# Designing an antibody Fv against a cysteine methyltransferase

The target, a cysteine methyltransferase from Actinomycetales: MDDVTVERVLRVVEAIPPGRVAAYGEVGQIVGVGPRLVGRILRTWGAGVPWWRVTNSYGDHPLLARALPHWEREGIVVKPNGRGCRMSGFGADLDQLRERARPGLSELDPS

The starting design, numbered sequentially along VH and along VL: VH: QVQLQQPGAELVKPGASVKVSCKASGYNFTLLTIYWVKQRPGQGLEWIGRIRPALSMTNYNQKFKGKATLTVDKSSSTAYMQLSSLTSEDSAVYYCAIISVSDTLIMDYWGQGTSVTVSS VL: DIVMTQSQKFMSTSVGDRVSVTCKASQNVYNALAWYQQKPGQSPKALIYSATTRYSGVPDRFTGSGSGTDFTLTISNVQSEDLAEYFCQQNYGFPLTFGAGTKLELK

Every structure and binding effect here is computed, and none is measured.

## VH V101→D and VL V29→I

Neither VH V101 in CDR-H3 nor VL V29 in CDR-L1 touches the target steadily. Would a candidate with aspartate and isoleucine in their places outcompete the starting design?

Yes, the prediction is that it would, and it becomes the working design. VH D101 still makes no steady contact and VL I29 only grazes target P18, but VH D103 gains a salt bridge to target R66. The benefit may be indirect, through loop positioning, and neither mutation can claim it alone.

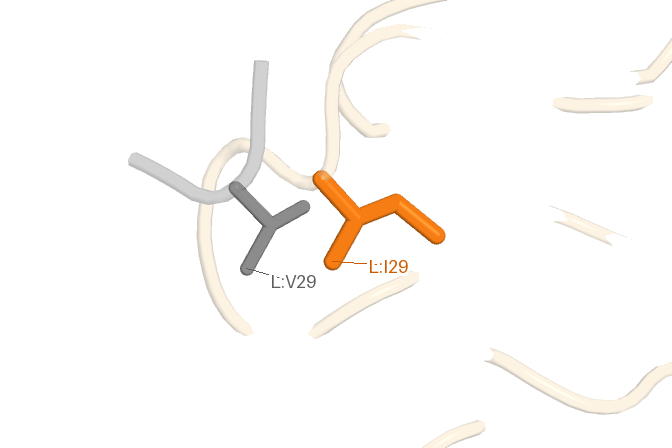
VL V29→I, with the old side chain gray and the new one orange; target residues, blue in these close-ups, are too distant to appear. Only one of the repeated predictions is pictured each time, with dashes for its possible hydrogen bonds; a bond that most other predictions lack is treated as absent in the text.

## VH M57→K

VH M57 in CDR-H2 lies against D3, V4 and E7 on the target's first helix. Suppose a colleague thinks lysine here would bind more poorly. Is that so?

No, predicted binding is stronger, and we keep the mutation. Lysine preserves those contacts and reaches target L108, probably supplying a similarly long chain plus a positive charge suited to the acidic surroundings. Farther away, VH S102 gains hydrogen bonds to target W51 and R66, and VH L105 meets target G48.

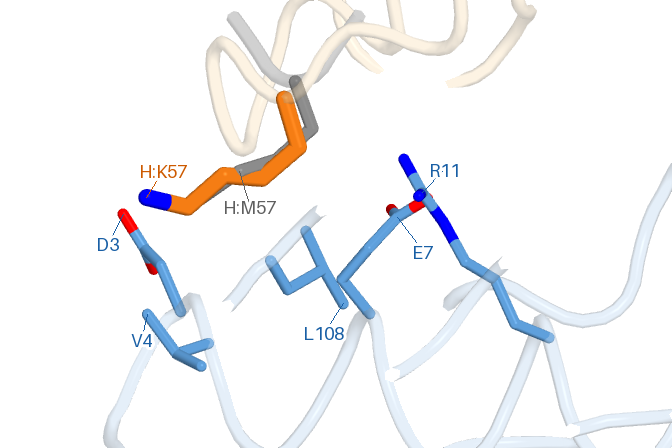
VH M57→K beside target D3, V4, E7, R11 and L108.

## VH L55→I and VL N31→K

VH L55 in CDR-H2 rests on target D3, V6 and E7, while VL N31 in CDR-L1 brushes target P18, R73 and E74. Would isoleucine and lysine, respectively, change binding?

Yes, it is predicted to be far weaker. VH I55 loses target V6, VL K31 only skims target R73, and VH S102 loses its new hydrogen bonds. Isoleucine's earlier branch may fit the helix poorly, or lysine may be repelled by the arginine.

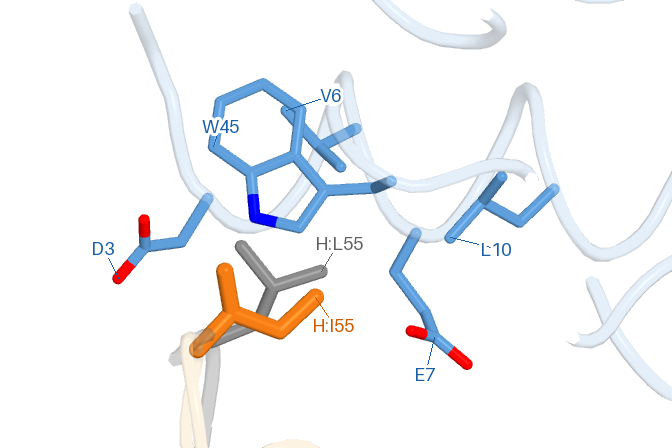
VH L55→I beside target D3, V6, E7, L10 and W45.

## VH R52→E and VH L105→D

VH R52 in CDR-H2 forms salt bridges with target E7 and E14 and leans on L10, close to the like-charged R11. VH L105 in CDR-H3 covers target G48, V49 and W52. Does making both acidic improve binding?

No, computed binding is far worse, and the model finds no reliable placement for the antibody. Both mutations are plausible causes: one would face acids with an acid, and the other would put a charge on a hydrophobic patch.

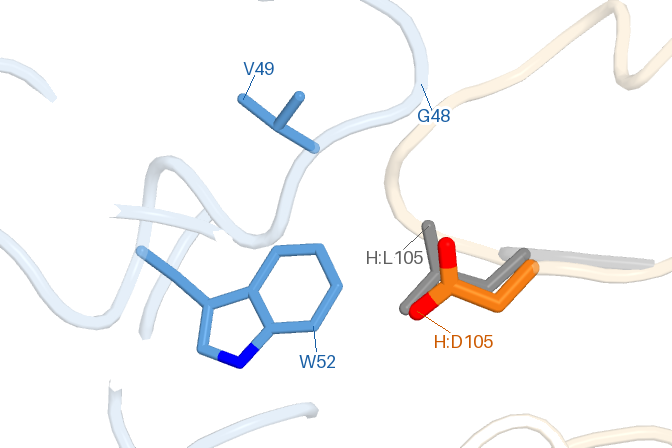
VH L105→D, laid onto the earlier design's pose, with target G48, V49 and W52.

## VH L31→D and VL Y92→S

VH L31 in CDR-H1 just reaches target T44. VL Y92 in CDR-L3 sits against target P18 and R100, hydrogen bonding to R100 through both backbone and side chain. Would aspartate and serine, respectively, strengthen the grip?

No, the modelled grip weakens. VH D31 grazes target A47, and VL S92 keeps only the backbone bond. Losing the ring's broad contact is a likely cost, though the aspartate may contribute.

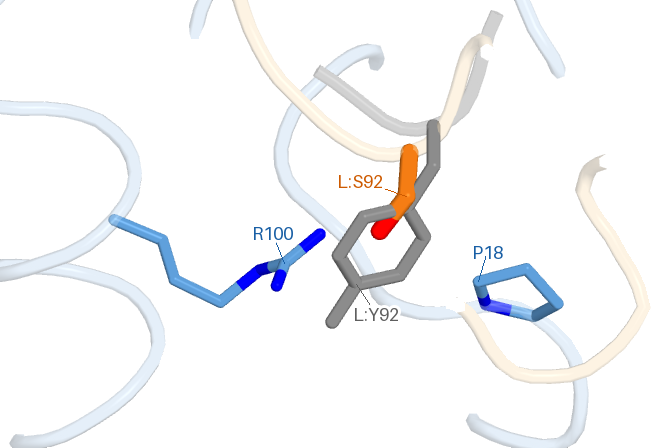
VL Y92→S beside target P18 and R100.

## VH R52→V and VH N59→E

VH R52 pairs with target E7 and E14, and its CDR-H2 neighbor N59 hydrogen bonds to target E107. Would a candidate with valine at 52 and glutamate at 59 outcompete the working design?

No, it is expected to lose by a wide margin, and its binding position is uncertain. Valine cannot form the salt bridges, and the new glutamate would probably repel target E107.

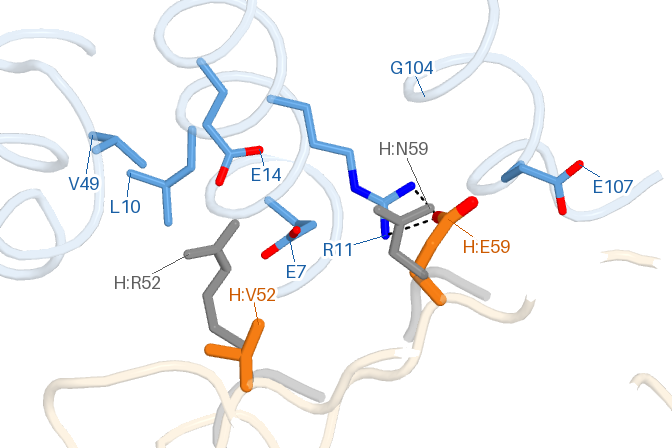
VH R52→V and N59→E, with target residues including E7, R11, E14 and E107.

## VH D103→Q

VH D103 in CDR-H3 makes the salt bridge to target R66. Our colleague suspects that neutral glutamine would bind less well. Do you agree?

Predicted binding turns out comparable, so we stay with aspartate. The antibody repositions, and VH Q103 lies against target W52 and hydrogen bonds to H70, R73 and E74. These gains seem to balance the lost salt bridge and other lost contacts, suggesting that a charge here is optional.

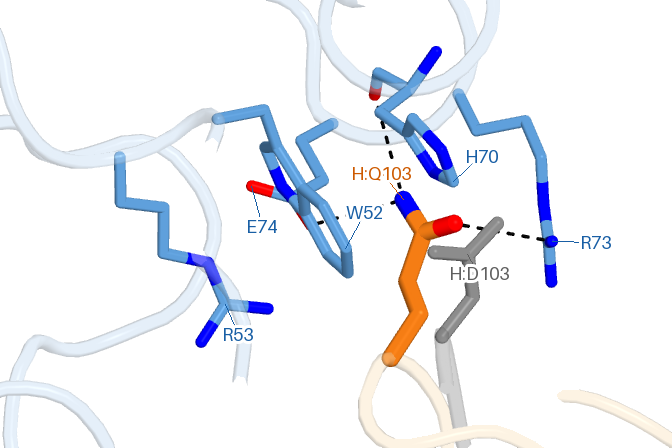
VH D103→Q, with the old binder laid onto the new pose, among target W52, R53, H70, R73 and E74.

## VH A54→G and VH M107→L

VH A54 in CDR-H2 touches target W45, while VH M107 in CDR-H3 has no steady partner. Would glycine and leucine, respectively, make any difference?

Yes, predicted binding strengthens, and both join the working design. VH G54 only brushes target D3 and W45, and VH L107 stays out of contact. However, VH R52 now lies against target W45, and VH D103 hydrogen bonds to target H70, although VL Y92 loses its side-chain bond to target R100. Removing the methyl group may let CDR-H2 settle around the tryptophan, but the leucine could matter too.

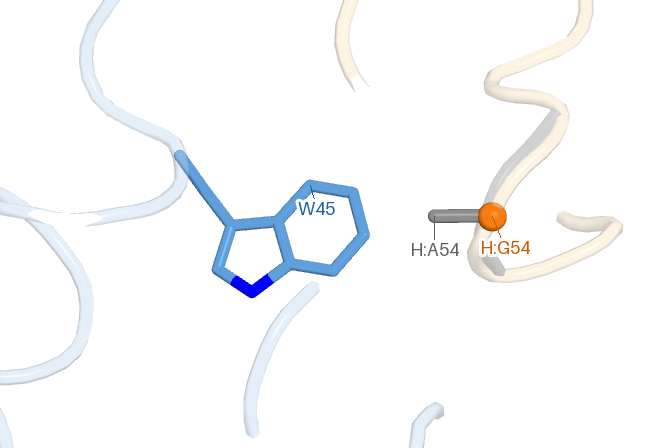
VH A54→G beside target W45.

## VH T30→V and VL Y92→D

VH T30 in CDR-H1 lightly touches target W45, and VL Y92 still rests on target P18 and R100. Do valine and aspartate, respectively, give better binding?

No, computed binding falls sharply. The antibody moves, and neither new residue holds a steady contact. Aspartate might seem a natural partner for target R100, but it apparently cannot replace the ring, with the caveat that VH 30 changes too.

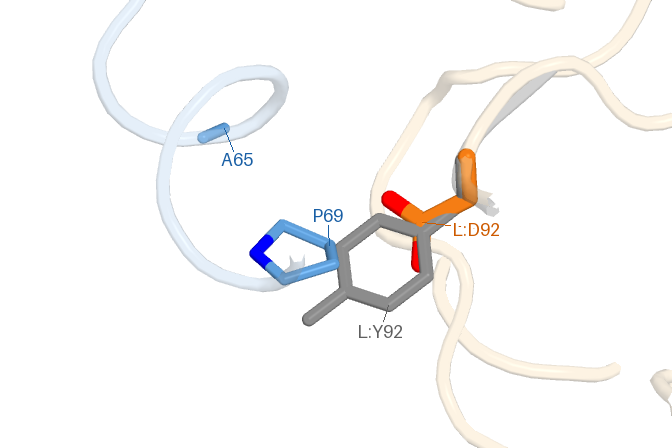
VL Y92→D, with the old binder laid onto the new pose, near target A65 and P69.

## VH L31→I and VH T58→S

VH L31 now lies against target W45, and VH T58 in CDR-H2 hydrogen bonds to target R11 through its backbone. Would isoleucine and serine, respectively, tighten the hold?

No, predicted binding stays roughly level, and neither is kept. Both contacts survive, presumably because isoleucine is still hydrophobic and a backbone bond asks little of the side chain.

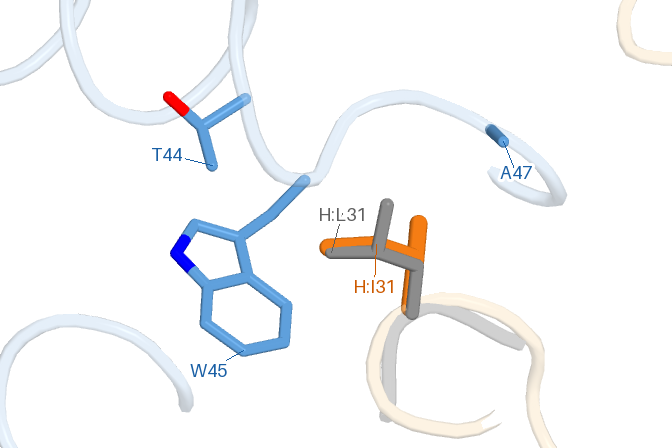
VH L31→I beside target T44, W45 and A47.

## VH T30→I and VH L105→G

VH T30 skims target W45, while VH L105 covers target G48, V49 and W52. Would a candidate with isoleucine at 30 and glycine at 105 beat the working design?

No, it is predicted to fall far behind. The antibody sits differently, with VH I30 reaching target E7 and VH G105 holding no steady contact. Leaving the hydrophobic patch uncovered probably costs more than the new contact returns.

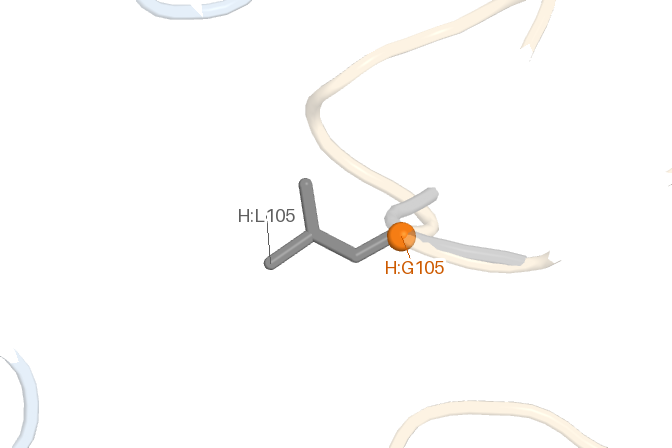
VH T30→I's companion mutation L105→G, with the old binder laid onto the new pose and no target residue near enough to draw.

## VH D103→V

VH D103 now hydrogen bonds to target H70. Our colleague expects valine here to bind more poorly. Would you?

The prediction sides with our colleague, by a large margin. Valine touches target H70 without the hydrogen bond, and VH S102 trades its bond to target W51 for others nearby. Since glutamine was tolerated earlier, this position seems to need a polar side chain.

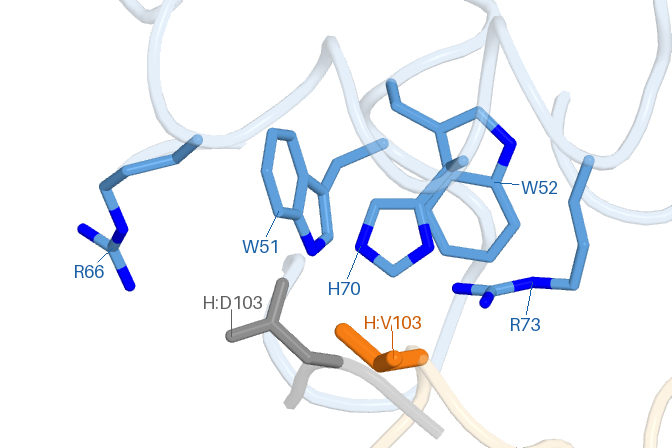
VH D103→V among target W51, W52, R66, H70 and R73.

## VH T30→I and VH L105→N

We again replace VH T30, at the edge of target W45, with isoleucine. This time VH L105, over target G48, V49 and W52, becomes asparagine. Would binding differ from the working design's?

Yes, it is modelled as much weaker. The antibody shifts, VH I30 merely grazes target W45, and VH N105 finds no steady partner. A polar amide likely suits this patch poorly, although this candidate and the glycine one share VH I30, which could also be responsible.

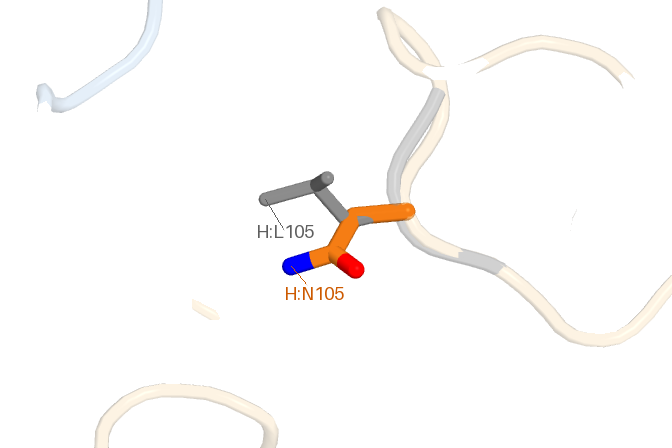
VH L105→N, with the old binder laid onto the new pose and no target residue near enough to draw.

## VL Y92→E

VL Y92 lies against target P18 and R100. Does glutamate, with a longer reach than aspartate, improve binding here?

No, predicted binding is far worse, with no dependable arrangement of the complex. This mutation comes alone, so the loss traces to this position. A possible charge pair seems a poor trade for an aromatic surface.

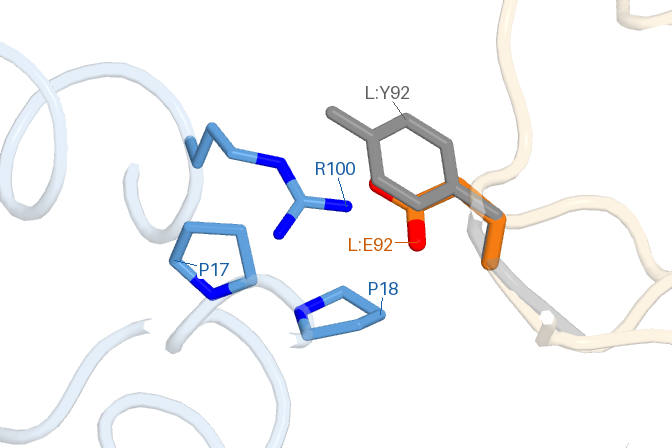
VL Y92→E, laid onto the earlier design's pose, with target P17, P18 and R100.

## VH G54→A and VL F94→T

VH G54 brushes target D3 and W45, and VL F94 in CDR-L3 just reaches target E14. Would restoring alanine at the first and putting threonine at the second strengthen the grip?

No, the computed grip is much weaker. Alanine regains target W45 while VH L31 and R52 lose it, and VL T94 has no steady contact. Earlier designs did reasonably with alanine, so the phenylalanine may matter more than its slight contact suggests, perhaps by supporting the loops.

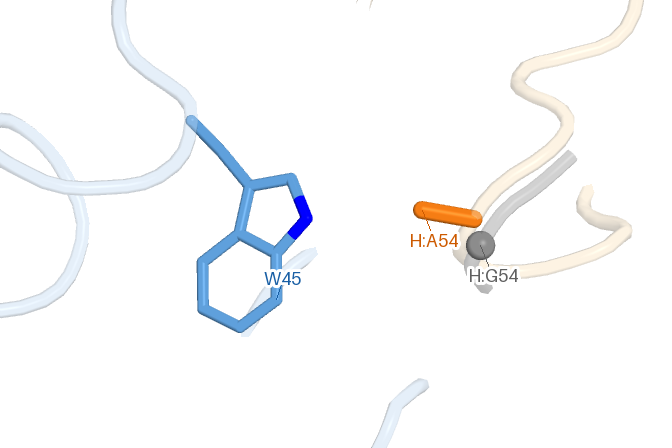
VH G54→A beside target W45.

## VH R52→W

VH R52 bridges target E7 and E14 and rests on L10 and W45. Would a tryptophan candidate outcompete the working design?

No, it is predicted to lose heavily, and the model cannot place it with confidence. Tryptophan offers hydrophobic surface but no charge. Together with the glutamate and valine candidates, this points to the salt bridges as central.

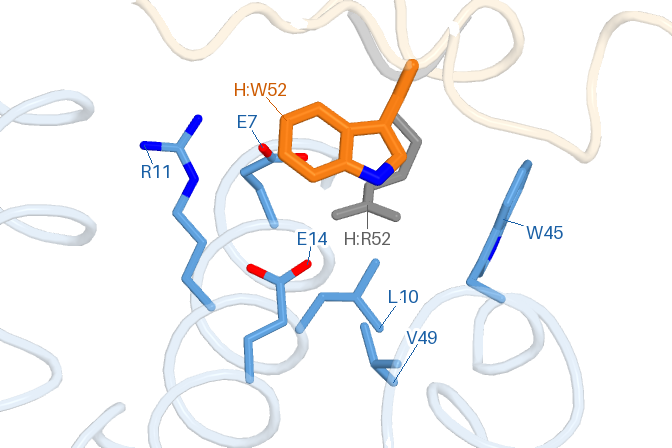
VH R52→W among target E7, L10, R11, E14, W45 and V49.

## VL Y92→Q

Consider VL Y92, against target P18 and R100, replaced by uncharged glutamine. Our colleague predicts poorer binding. Is that fair?

Yes, computed binding is far poorer, and no trustworthy binding position emerges. Negative charge therefore cannot be the whole problem with the acidic replacements. What serine, aspartate, glutamate and glutamine all lack is the ring.

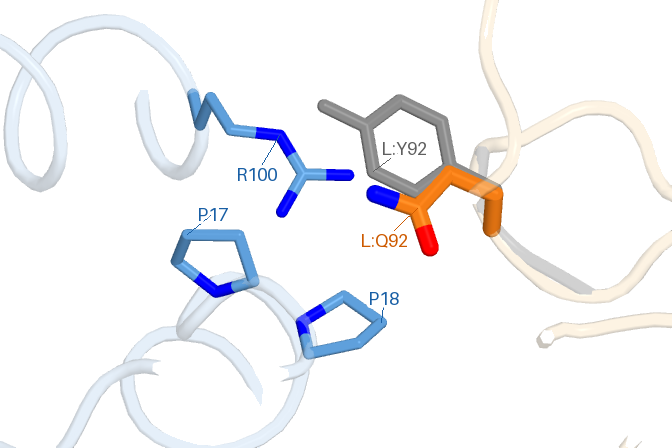
VL Y92→Q, laid onto the earlier design's pose, with target P17, P18 and R100.

## VH G54→R and VH L105→I

VH G54 skims target D3 and W45, and VH L105 spans target G48, V49 and W52. Would arginine and isoleucine, respectively, alter binding?

Yes, it is expected to be far weaker. VH R54 takes up contact with target W45 while VH R52 loses it, as happens with alanine. VH I105 keeps only target W52. Crowding at 54, a poorer shape at 105, or both could explain the result.

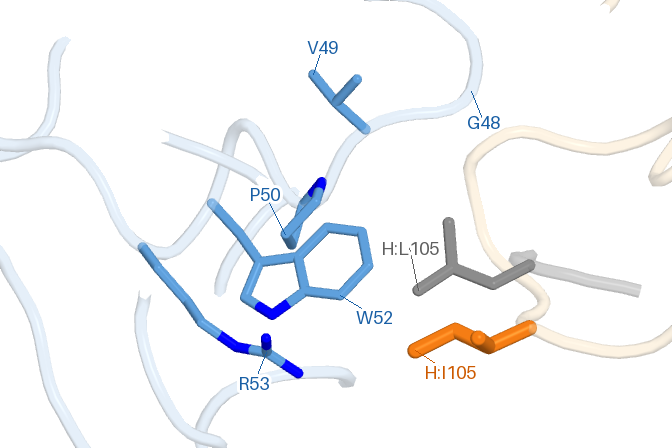
VH L105→I beside target G48, V49, P50, W52 and R53.

## What this target wants from a binder

The best design carries VH A54→G, M57→K, V101→D and M107→L with VL V29→I. It is predicted to bind far better than the starting design, with a confidently modelled interface.

Its sequences are: VH: QVQLQQPGAELVKPGASVKVSCKASGYNFTLLTIYWVKQRPGQGLEWIGRIRPGLSKTNYNQKFKGKATLTVDKSSSTAYMQLSSLTSEDSAVYYCAIISDSDTLILDYWGQGTSVTVSS VL: DIVMTQSQKFMSTSVGDRVSVTCKASQNIYNALAWYQQKPGQSPKALIYSATTRYSGVPDRFTGSGSGTDFTLTISNVQSEDLAEYFCQQNYGFPLTFGAGTKLELK

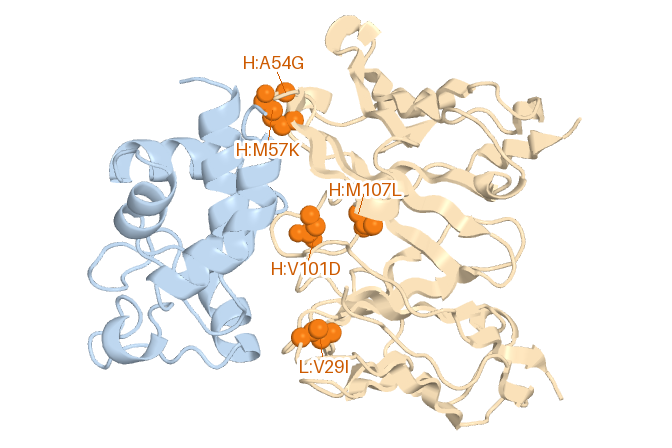
The whole final complex, with the target pale blue, the binder pale orange and the side chains that differ from the start as orange spheres.

Along the target's acidic first helix, the predictions favor positive side chains: arginine at VH 52 for target E7 and E14, and lysine at VH 57 near target D3 and E7. They also favor an aromatic ring at VL 92 against target P18 and R100, and a hydrogen-bonding side chain at VH 103 near target H70.

Less certainly, because these positions change only in pairs, they favor leucine at VH 105 over target G48, V49 and W52, leucine at VH 55 against target V6, and glycine at VH 54 beside target W45. Conservative changes at VH 31 and 58 appear tolerated.

The changes to avoid, on these predictions, are removing the charge at VH 52, swapping the VL 92 ring for a polar or acidic group, making VH 103 hydrophobic, and probably making VH 105 small or polar.